The target was a response regulator from Eubacteriales.

Target sequence: MYCIAILTDQEQEGQNCAEYIRNYCTEKKVFPLIEIYQNQEQFFGRIRKTVPAVVFLALPGVSGLNAAEHLRSLYPKCGIIWCSDLDFSLHAFRMRIEYFFMKPVEEQKIKEGLSIWFERRNVI

Starting nanobody (VHH), numbered sequentially along the chain: QLQLVESGGGLVQAGGSLRLSCTASGSYVYMGWFRQGPGKEREFVAVIDASSGSTYYVDSVKGRFTISRDNAKNTLYLQMNSLKSEDTAVYYCAAVQSFFTMEPYWGKGTRVTVSS

A model of the two together, with the target as the first chain:
């Protein structure tokens, strides 16, 4: 069993992301634990014990950038799907982020990001 | 499918210089260099933004390394000056063709060894 974590500053966005992730996972017949975080400190404290397989990162602006840098530095094997209100695509390239897109959160983008992560894992 | 062919690696004395090349088979939005030392994670070195021509470097190479390109040959260069032993690594060319899918196409890598 593995964990997919959602880090967002908006409750409804987190719930929508969780629904989209569940839809994709159900279609693929996998059942990960899905956890939603709205507090970056709580998130990093919690995942220290159990590192997620992939994080959906939806914190806006510089908070999102700092979280992405932290995740990549501390947990290089953890996948990152990053959705931002700012164009951080260059930073995503630099940090080898799996998938980056601009808000708003869309189900098709989440499915595409997860598909890339699953293909990478299966190719290995 | 974007193909990347790099060359130019070798053995060089500390303080010396080396130039790496990477030729791309098609267009890109970002293209750059990463490196991986023995037992270490692959780290970012430098990148060029194809649309703006802007270049960015990791702090440890700033002032010593210069990324440039020859658009006619679709080739990216990394000029490495004042080389140090910590620059020893396999250098990988990397490129992406969209601002969304950030999984890059990778070259096979070229080895750079800096001896004292």
């Amino acid at each position: 069993m593995y964990c997919i974590a959602i880090l967002t500053d908006q409750e409804q966005e987190g719930q929508n992301c969780a629904e989209y992730i569940r839809n994709y996972c159900t279609e693929k017949k996998v059942f990960p634990l899905i956890e939603i975080y709205q507090n970056q400190e709580q998130f990093f404290g919690r995942i220290r014990k159990t590192v997620p397989a992939v994080v959906f990162l939806a914190l806006p602006g510089v908070s999102g950038l700092n979280a992405a840098e932290h995740l990549r530095s501390l947990y290089p094997k953890c996948g990152i799907i990053w959705c931002s209100d700012l164009d951080f695509s260059l930073h995503a390239f630099r940090m080898r982020i799996e998938y980056f897109f601009m808000k708003p959160v869309e189900e098709q983008k989440i499915k595409e990001g997860l598909s890339i992560w699953f293909e990478r894992r299966n190719v290995i | 499918q974007l193909q990347l062919v790099e060359s130019g690696g070798g053995l060089v004395q500390a303080g010396g210089s080396l130039r790496l090349s990477c030729t791309a088979s098609g267009s890109y939005v970002y293209m750059g260099w990463f490196r991986q030392g023995p037992g270490k994670e692959r780290e970012f070195v430098a990148v060029i933004d194809a649309s703006s021509g802007s270049t960015y470097y990791v702090d440890s190479v700033k002032g010593r390394f210069t990324i440039s390109r020859d658009n006619a040959k679709n080739t990216l260069y990394l000029q490495m000056n004042s080389l140090k032993s910590e620059d020893t690594a396999v250098y990988y060319c990397a490129a992406v063709q969209s601002f969304f899918t950030m999984e890059p196409y990778w070259g096979k890598g070229t080895r750079v060894t800096v001896s004292s």

All structures and binding outcomes described here were computed, and none was measured in an experiment.

## Design 1: G32M/E103Q

G32M/E103Q was predicted to diminish binding sharply. In the parent (the best design so far, here the starting nanobody), Gly32 grazed target Phe93 and Glu103 rested against target Ile116. The variant had no reliable bound model, and the effects of the two substitutions could not be separated. Neither was kept.

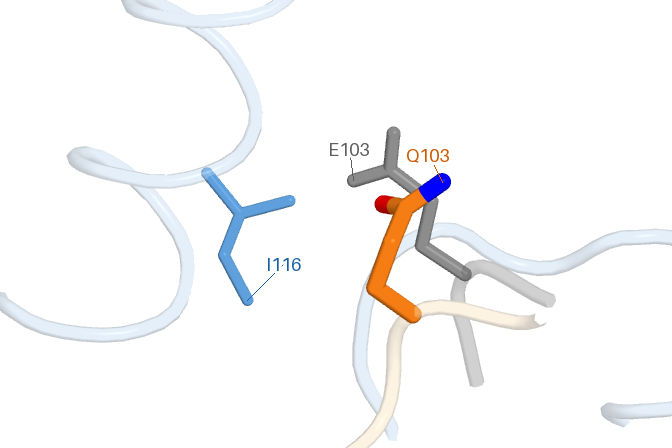
E103Q near target Ile116, with the variant laid onto the parent's pose, the old side chain in gray, the new one in orange and the target in blue. Only one of the repeated predictions is pictured each time, with dashes for its possible hydrogen bonds; the discussion ignores those that don't recur across predictions.

## Design 2: G32W

G32W alone was predicted to diminish binding greatly and was dropped. Binder Gly32 had lain at the edge of target Phe93, and with tryptophan there the complex could not be modelled with confidence. Glycine has no side chain, so it probably left room that a bulky indole would fill.

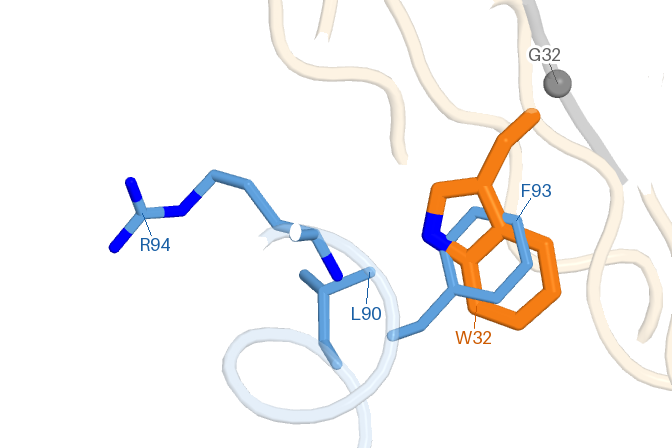
G32W laid onto the parent's pose, with target Leu90, Phe93 and Arg94.

## Design 3: M102R

M102R was predicted to diminish binding, so the parent stood. Binder Met102 had nestled among target Ser89, Ala92, Phe93 and Phe100, whereas the arginine variant could not be placed reliably. This largely nonpolar patch plausibly suited a flexible, uncharged side chain better than a charge that is costly to bury.

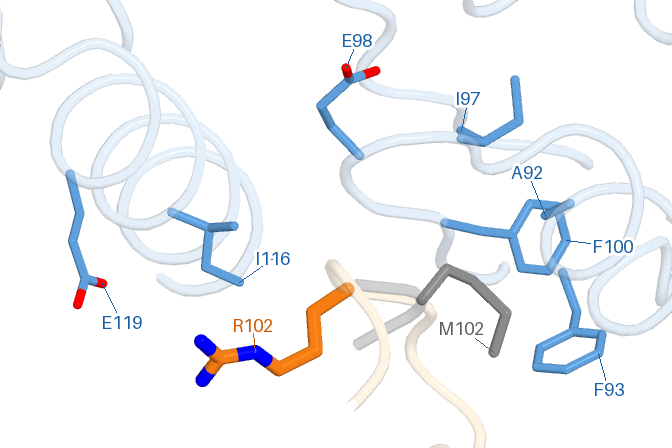
M102R among target residues including Ala92, Phe93 and Phe100.

## Design 4: V96G/F100I

Together, V96G/F100I were predicted to diminish binding severely and were set aside. Binder Val96 had pressed against target Phe93, while binder Phe100 only brushed target Phe100 and Phe101. Removing the valine side chain may have stripped away useful hydrophobic contact, but with two changes and no dependable pose, neither could be singled out.

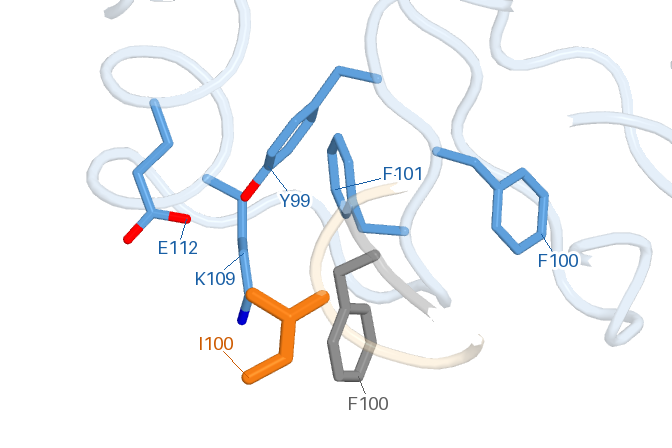
The binder's F100I with target Tyr99, Phe100, Phe101, Lys109 and Glu112.

## Design 5: A95Y

The prediction for A95Y was diminished binding, and alanine was retained. Binder Ala95 had hardly reached target Phe93, and the variant gave no trustworthy complex, so the contacts did not explain the loss. A large ring here might have disturbed the base of the binder's CDR3 loop.

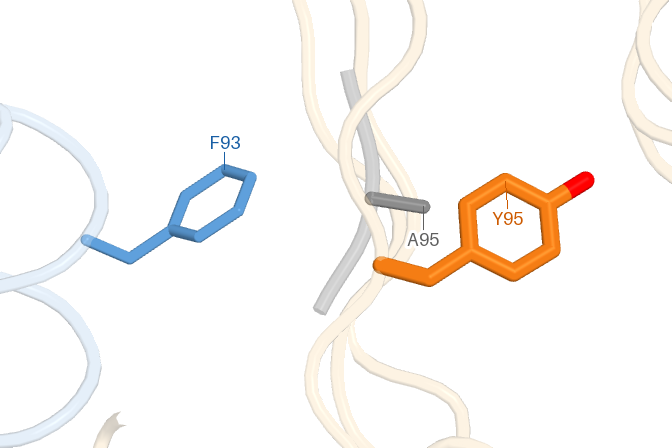
A95Y shown with target Phe93.

## Design 6: Y30G

Y30G was predicted to diminish binding and was not carried forward. Binder Tyr30 had lain against target Ser89, Leu90 and Phe93, hydrogen bonding to the serine and to the leucine's backbone. Glycine could supply neither the ring nor the hydroxyl, a likely reason that no convincing bound arrangement emerged.

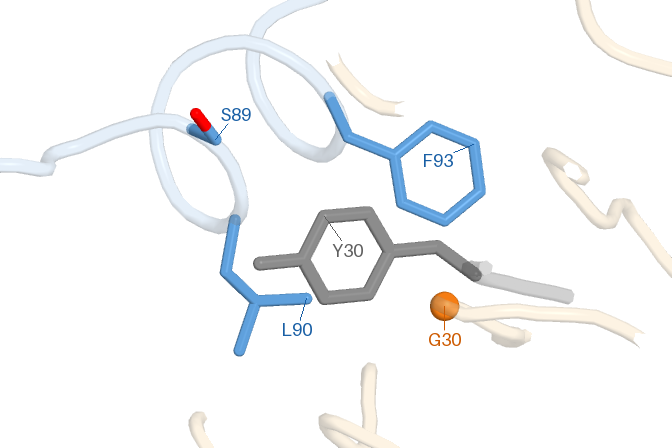
Y30G beside target Ser89, Leu90 and Phe93.

## Design 7: G32R

With G32R, predicted binding was greatly diminished, and the parent was unchanged. The slight contact between binder Gly32 and target Phe93 gave way to an uncertain pose. Arginine and tryptophan differ widely in chemistry yet fared alike, suggesting that size, or the loss of glycine's backbone freedom, was the problem.

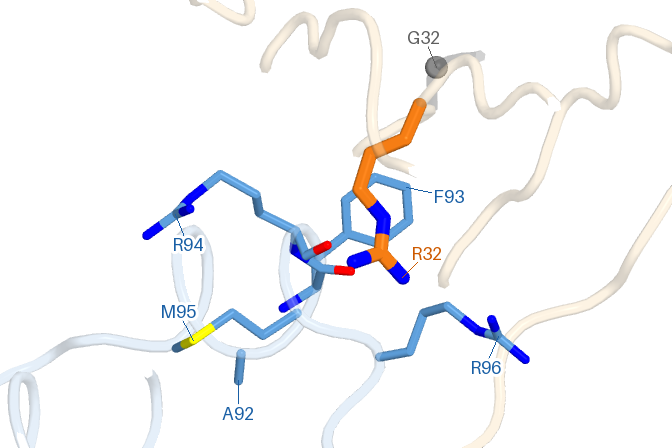
G32R laid onto the parent's pose, with target residues Ala92 through Arg96.

## Design 8: G32W/T101L

G32W/T101L was predicted to diminish binding heavily and was discarded. Binder Gly32 had skimmed target Phe93, and binder Thr101 had only light contact with target Tyr99 and Glu112. No reliable complex was obtained. Since G32W had caused a large loss by itself, this design said little about the leucine beyond its failure to compensate.

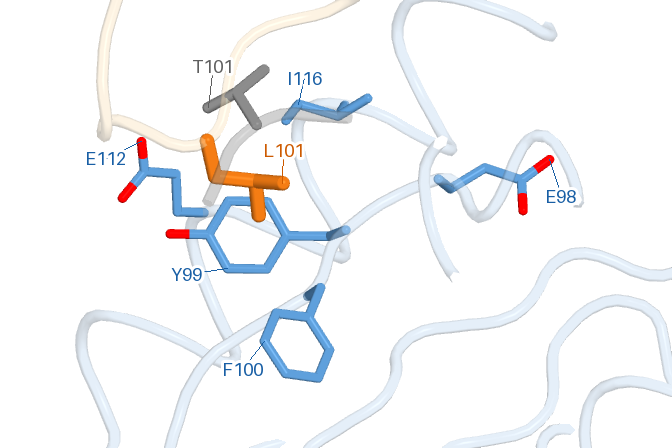
T101L laid onto the parent's pose, near target residues including Tyr99 and Glu112.

## Design 9: A94V

A94V was predicted to diminish binding by a wide margin, so alanine stayed. The methyl group of binder Ala94 had sat against target Phe93, and the valine variant had no well-defined placement. Valine is also nonpolar and only modestly larger, which suggested a space too tight for a branched side chain.

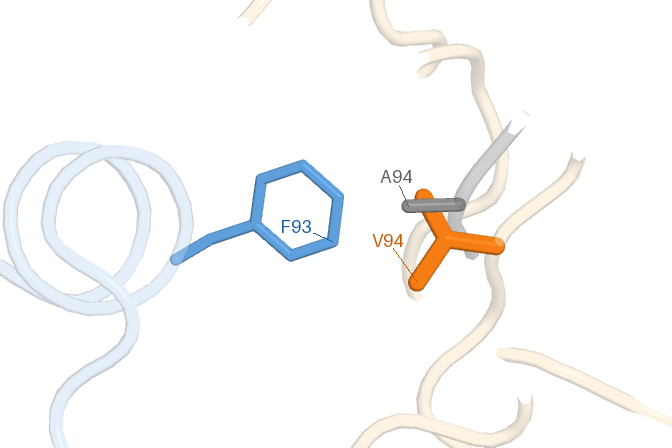
A94V next to target Phe93.

## Design 10: Y30W

Y30W diminished predicted binding and was not adopted. The contacts of binder Tyr30 with target Ser89, Leu90 and Phe93 could not be confirmed for tryptophan, whose pose was uncertain. Taken with Y30G, this implied that the site favored tyrosine's particular shape and hydrogen bonding, and that an aromatic ring alone was insufficient.

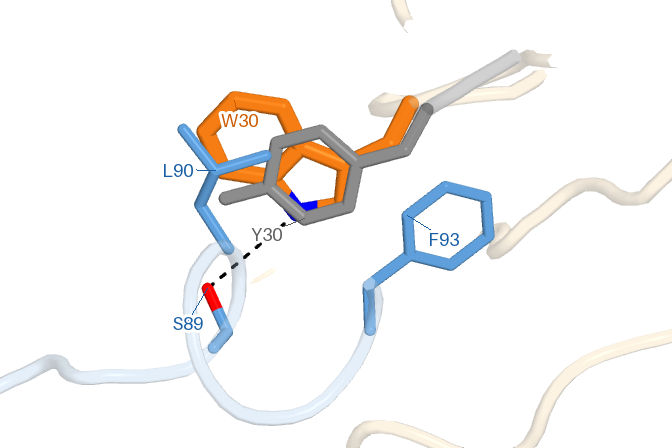
Y30W with target Ser89, Leu90 and Phe93.

## Design 11: V96F

V96F was predicted to diminish binding steeply, leaving the parent in place. Binder Val96 had fitted against target Phe93, but phenylalanine yielded no credible bound model. Although two aromatic rings can stack well, this position probably had room only for a compact side chain.

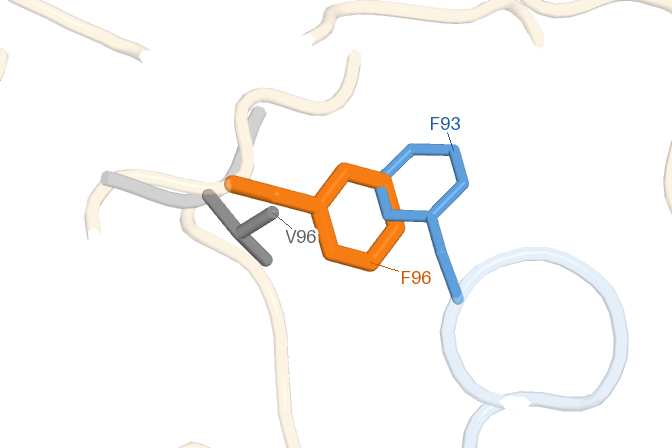
V96F laid onto the parent's pose beside target Phe93.

## Design 12: F99R

F99R was predicted to boost binding greatly, and this design became the parent. Binder Phe99 had scarcely reached target Ser89 and Phe100. Arginine formed a salt bridge with target Asp87 and both lay against and hydrogen bonded to target Ser89. A long, positive side chain appeared to suit this polar, acidic edge better than a loosely engaged ring.

Elsewhere, binder Tyr56 gained contact with target His91 and Arg94, and binder Phe100 with target Tyr99. Binder Glu41, Arg42 and Ala94 lost their packing against target Pro76, Arg96 and Phe93, respectively, so the effect may have extended beyond the new salt bridge.

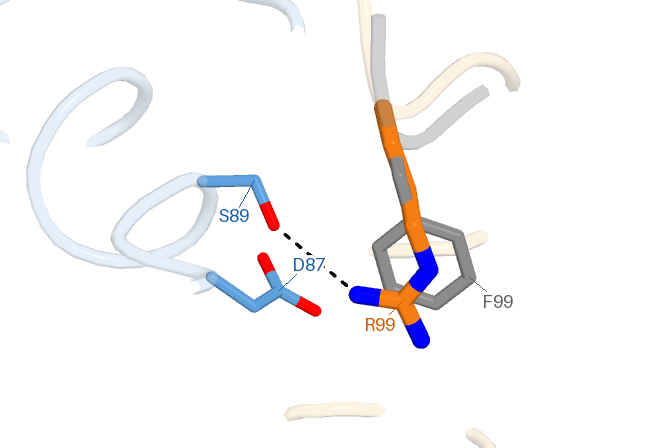
F99R with target Asp87 and Ser89.

## Design 13: E103R

Added to F99R, E103R was predicted to boost binding and was carried forward. In the parent, binder Glu103 had formed a salt bridge with target Arg120. Arginine gave that up and lay against target Tyr99 and Ile116, where its long side chain may have covered the aromatic and aliphatic surface better.

Binder Glu41 and Ala94 regained their contacts with target Pro76 and Phe93, and binder Arg42 made a backbone hydrogen bond with target Arg96. In exchange, binder Tyr30 lost its bond to the backbone of target Leu90, and binder Tyr56 drew away from target His91 and Arg94.

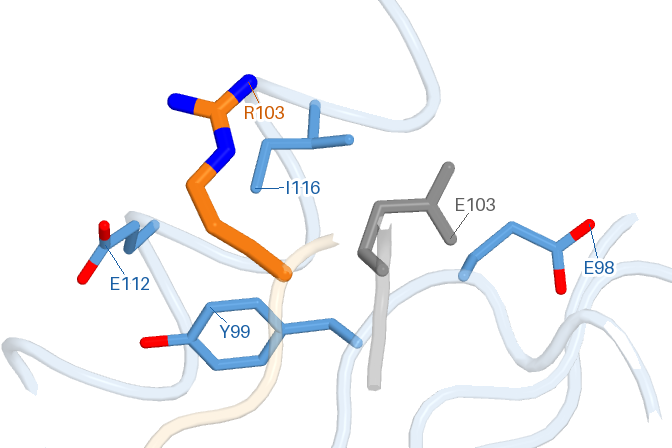
E103R with the old binder laid onto the new pose, near target Glu98, Tyr99, Glu112 and Ile116.

## Design 14: F100R/P104F

F100R/P104F boosted predicted binding, and both substitutions joined the parent. Binder Arg100 kept the packing and backbone-to-backbone hydrogen bond that phenylalanine had made with target Met102. Binder Pro104 had only skirted target Ile97 and Glu98, whereas Phe104 settled against target Phe93 and Arg96.

Binder Phe44 also reached target Phe93, and binder Tyr57 gained a backbone hydrogen bond with target Arg94, while binder Ala94 and Met102 lost contact with target Phe93 and Ile97, respectively. The new ring made the more visible difference, but neither substitution was tested alone, so the gain belonged to the pair.

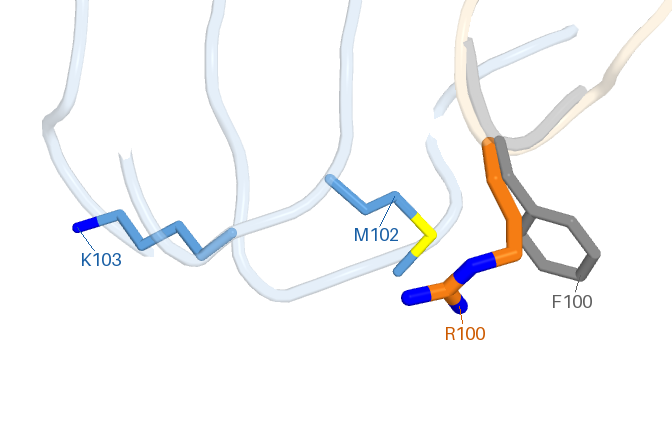
The binder's F100R beside target Met102 and Lys103.

## Design 15: T101V

T101V left predicted binding essentially unchanged, and threonine was retained. Binder Thr101 had touched target Tyr99, Phe101 and Lys109, and valine kept the tyrosine and lysine contacts. The two side chains are similar in shape, so the threonine hydroxyl seemed to contribute little.

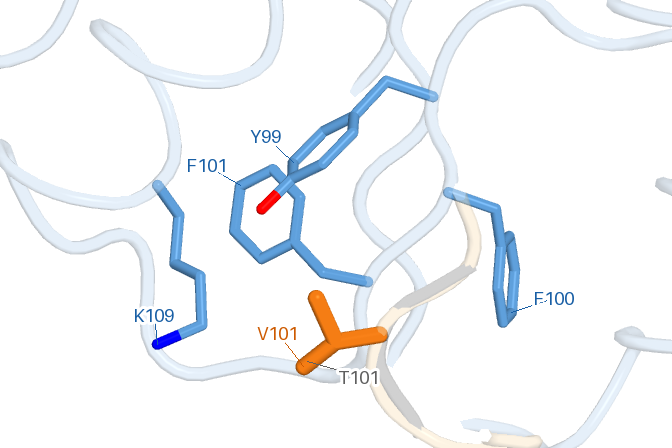
T101V with target Tyr99, Phe100, Phe101 and Lys109.

## Design 16: F104E

F104E was predicted to diminish binding and was not kept. Binder Glu104 stayed against target Arg96 and formed a salt bridge with it, but lacked the ring's contact with target Phe93. Meanwhile, binder Glu41 lost its own salt bridge to target Arg96 and its contact with target Pro76, and binder Arg42 lost its backbone hydrogen bond with that arginine.

The new ion pair thus seemed merely to replace an existing one, at the cost of aromatic packing. Added contacts from binder Tyr30 and Val47 to target Leu90, and from binder Tyr56 to target His91, did not make up the difference.

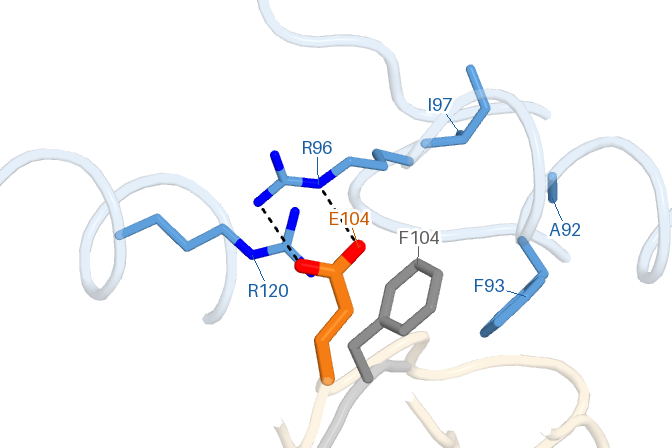
F104E among target Ala92, Phe93, Arg96, Ile97 and Arg120.

## Design 17: R99F/M102G

R99F/M102G was predicted to diminish binding sharply, and the parent stood. Binder Gly102 preserved the backbone hydrogen bond with target Phe100 but lost methionine's packing against target Ser89, Ala92, Phe93 and Phe100. Binder Arg99 had only marginal contact with target Asp87, Ser89 and Phe100 in this parent, and Phe99 rested on the aspartate without complementing its charge.

Binder Tyr57 and Phe104 also lost their contacts with target Arg94 and Arg96, respectively, although binder Ala94 again met target Phe93. Designs 3 and 12 suggested that both substitutions could have contributed, in unknown shares.

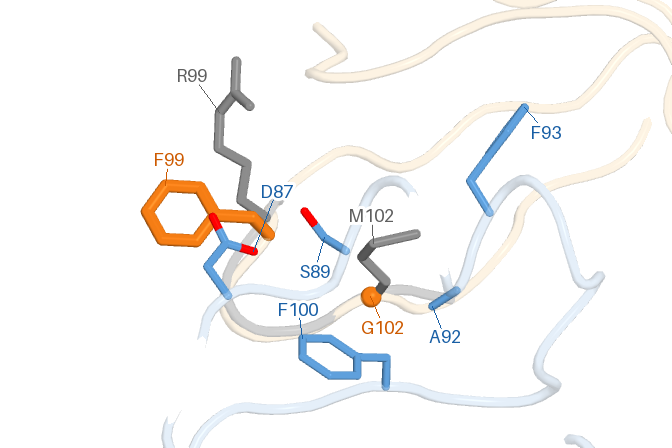
R99F/M102G with target Asp87, Ser89, Ala92, Phe93 and Phe100.

## Design 18: Y30L/G32V

For Y30L/G32V, predicted binding was severely diminished, and neither substitution was kept. Binder Tyr30 had hydrogen bonded to target Ser89 and covered it along with target Leu90 and Phe93, while binder Gly32 just bordered that phenylalanine. The variant could not be positioned reliably. A lost hydroxyl and added bulk both fitted earlier results at these positions, but their effects were not separated.

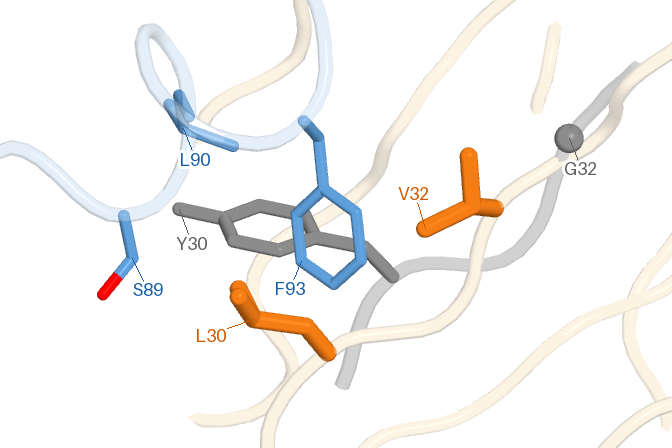
Y30L/G32V beside target Ser89, Leu90 and Phe93.

## The best design and what the predictions favored

Design 14, carrying F99R/F100R/E103R/P104F, was the best overall. It had a confidently modelled interface and was predicted to bind far better than the starting nanobody.

Its sequence: QLQLVESGGGLVQAGGSLRLSCTASGSYVYMGWFRQGPGKEREFVAVIDASSGSTYYVDSVKGRFTISRDNAKNTLYLQMNSLKSEDTAVYYCAAVQSRRTMRFYWGKGTRVTVSS

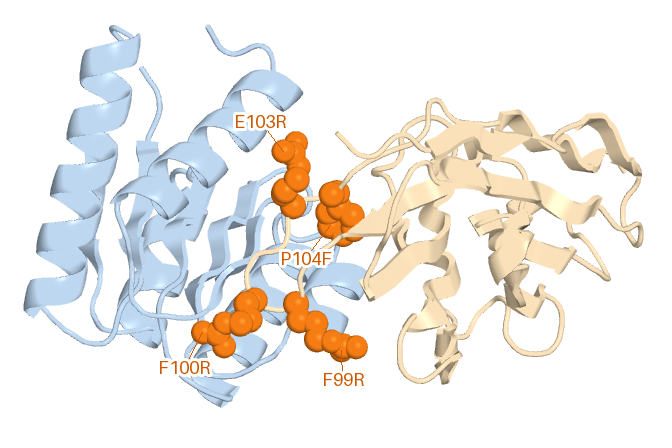
The whole final complex, with the target in pale blue, the binder in pale orange and the side chains that differ from the start as orange spheres.

The predictions favored a binder that surrounded target Phe93 with aromatic and nonpolar side chains, supplied here by binder Tyr30, Phe34, Phe44, Val47, Val96, Met102 and Phe104. Among the residues compared, the preferences were tyrosine at binder position 30, compact valine at 96, flexible and uncharged methionine at 102, and phenylalanine at 104. Target Arg96 was a second focus, held by the rings of binder Phe34, Phe104 and Trp106, a salt bridge from binder Glu41 and a backbone hydrogen bond with binder Arg42.

Around this core, arginine was favored at binder position 103, against target Tyr99 and Ile116, and at 99, near target Asp87, although that salt bridge did not persist in the final model. Binder residues 100 and 102 paired through their backbones with target Met102 and Phe100, respectively, and binder position 101 accepted threonine or valine.

The predictions argued against adding bulk at binder Gly32, Ala94, Ala95 or Val96, replacing binder Tyr30, or putting arginine at binder position 102 or glutamate at 104. The small binder residues near target Phe93 were best left small, even where they made almost no contact themselves.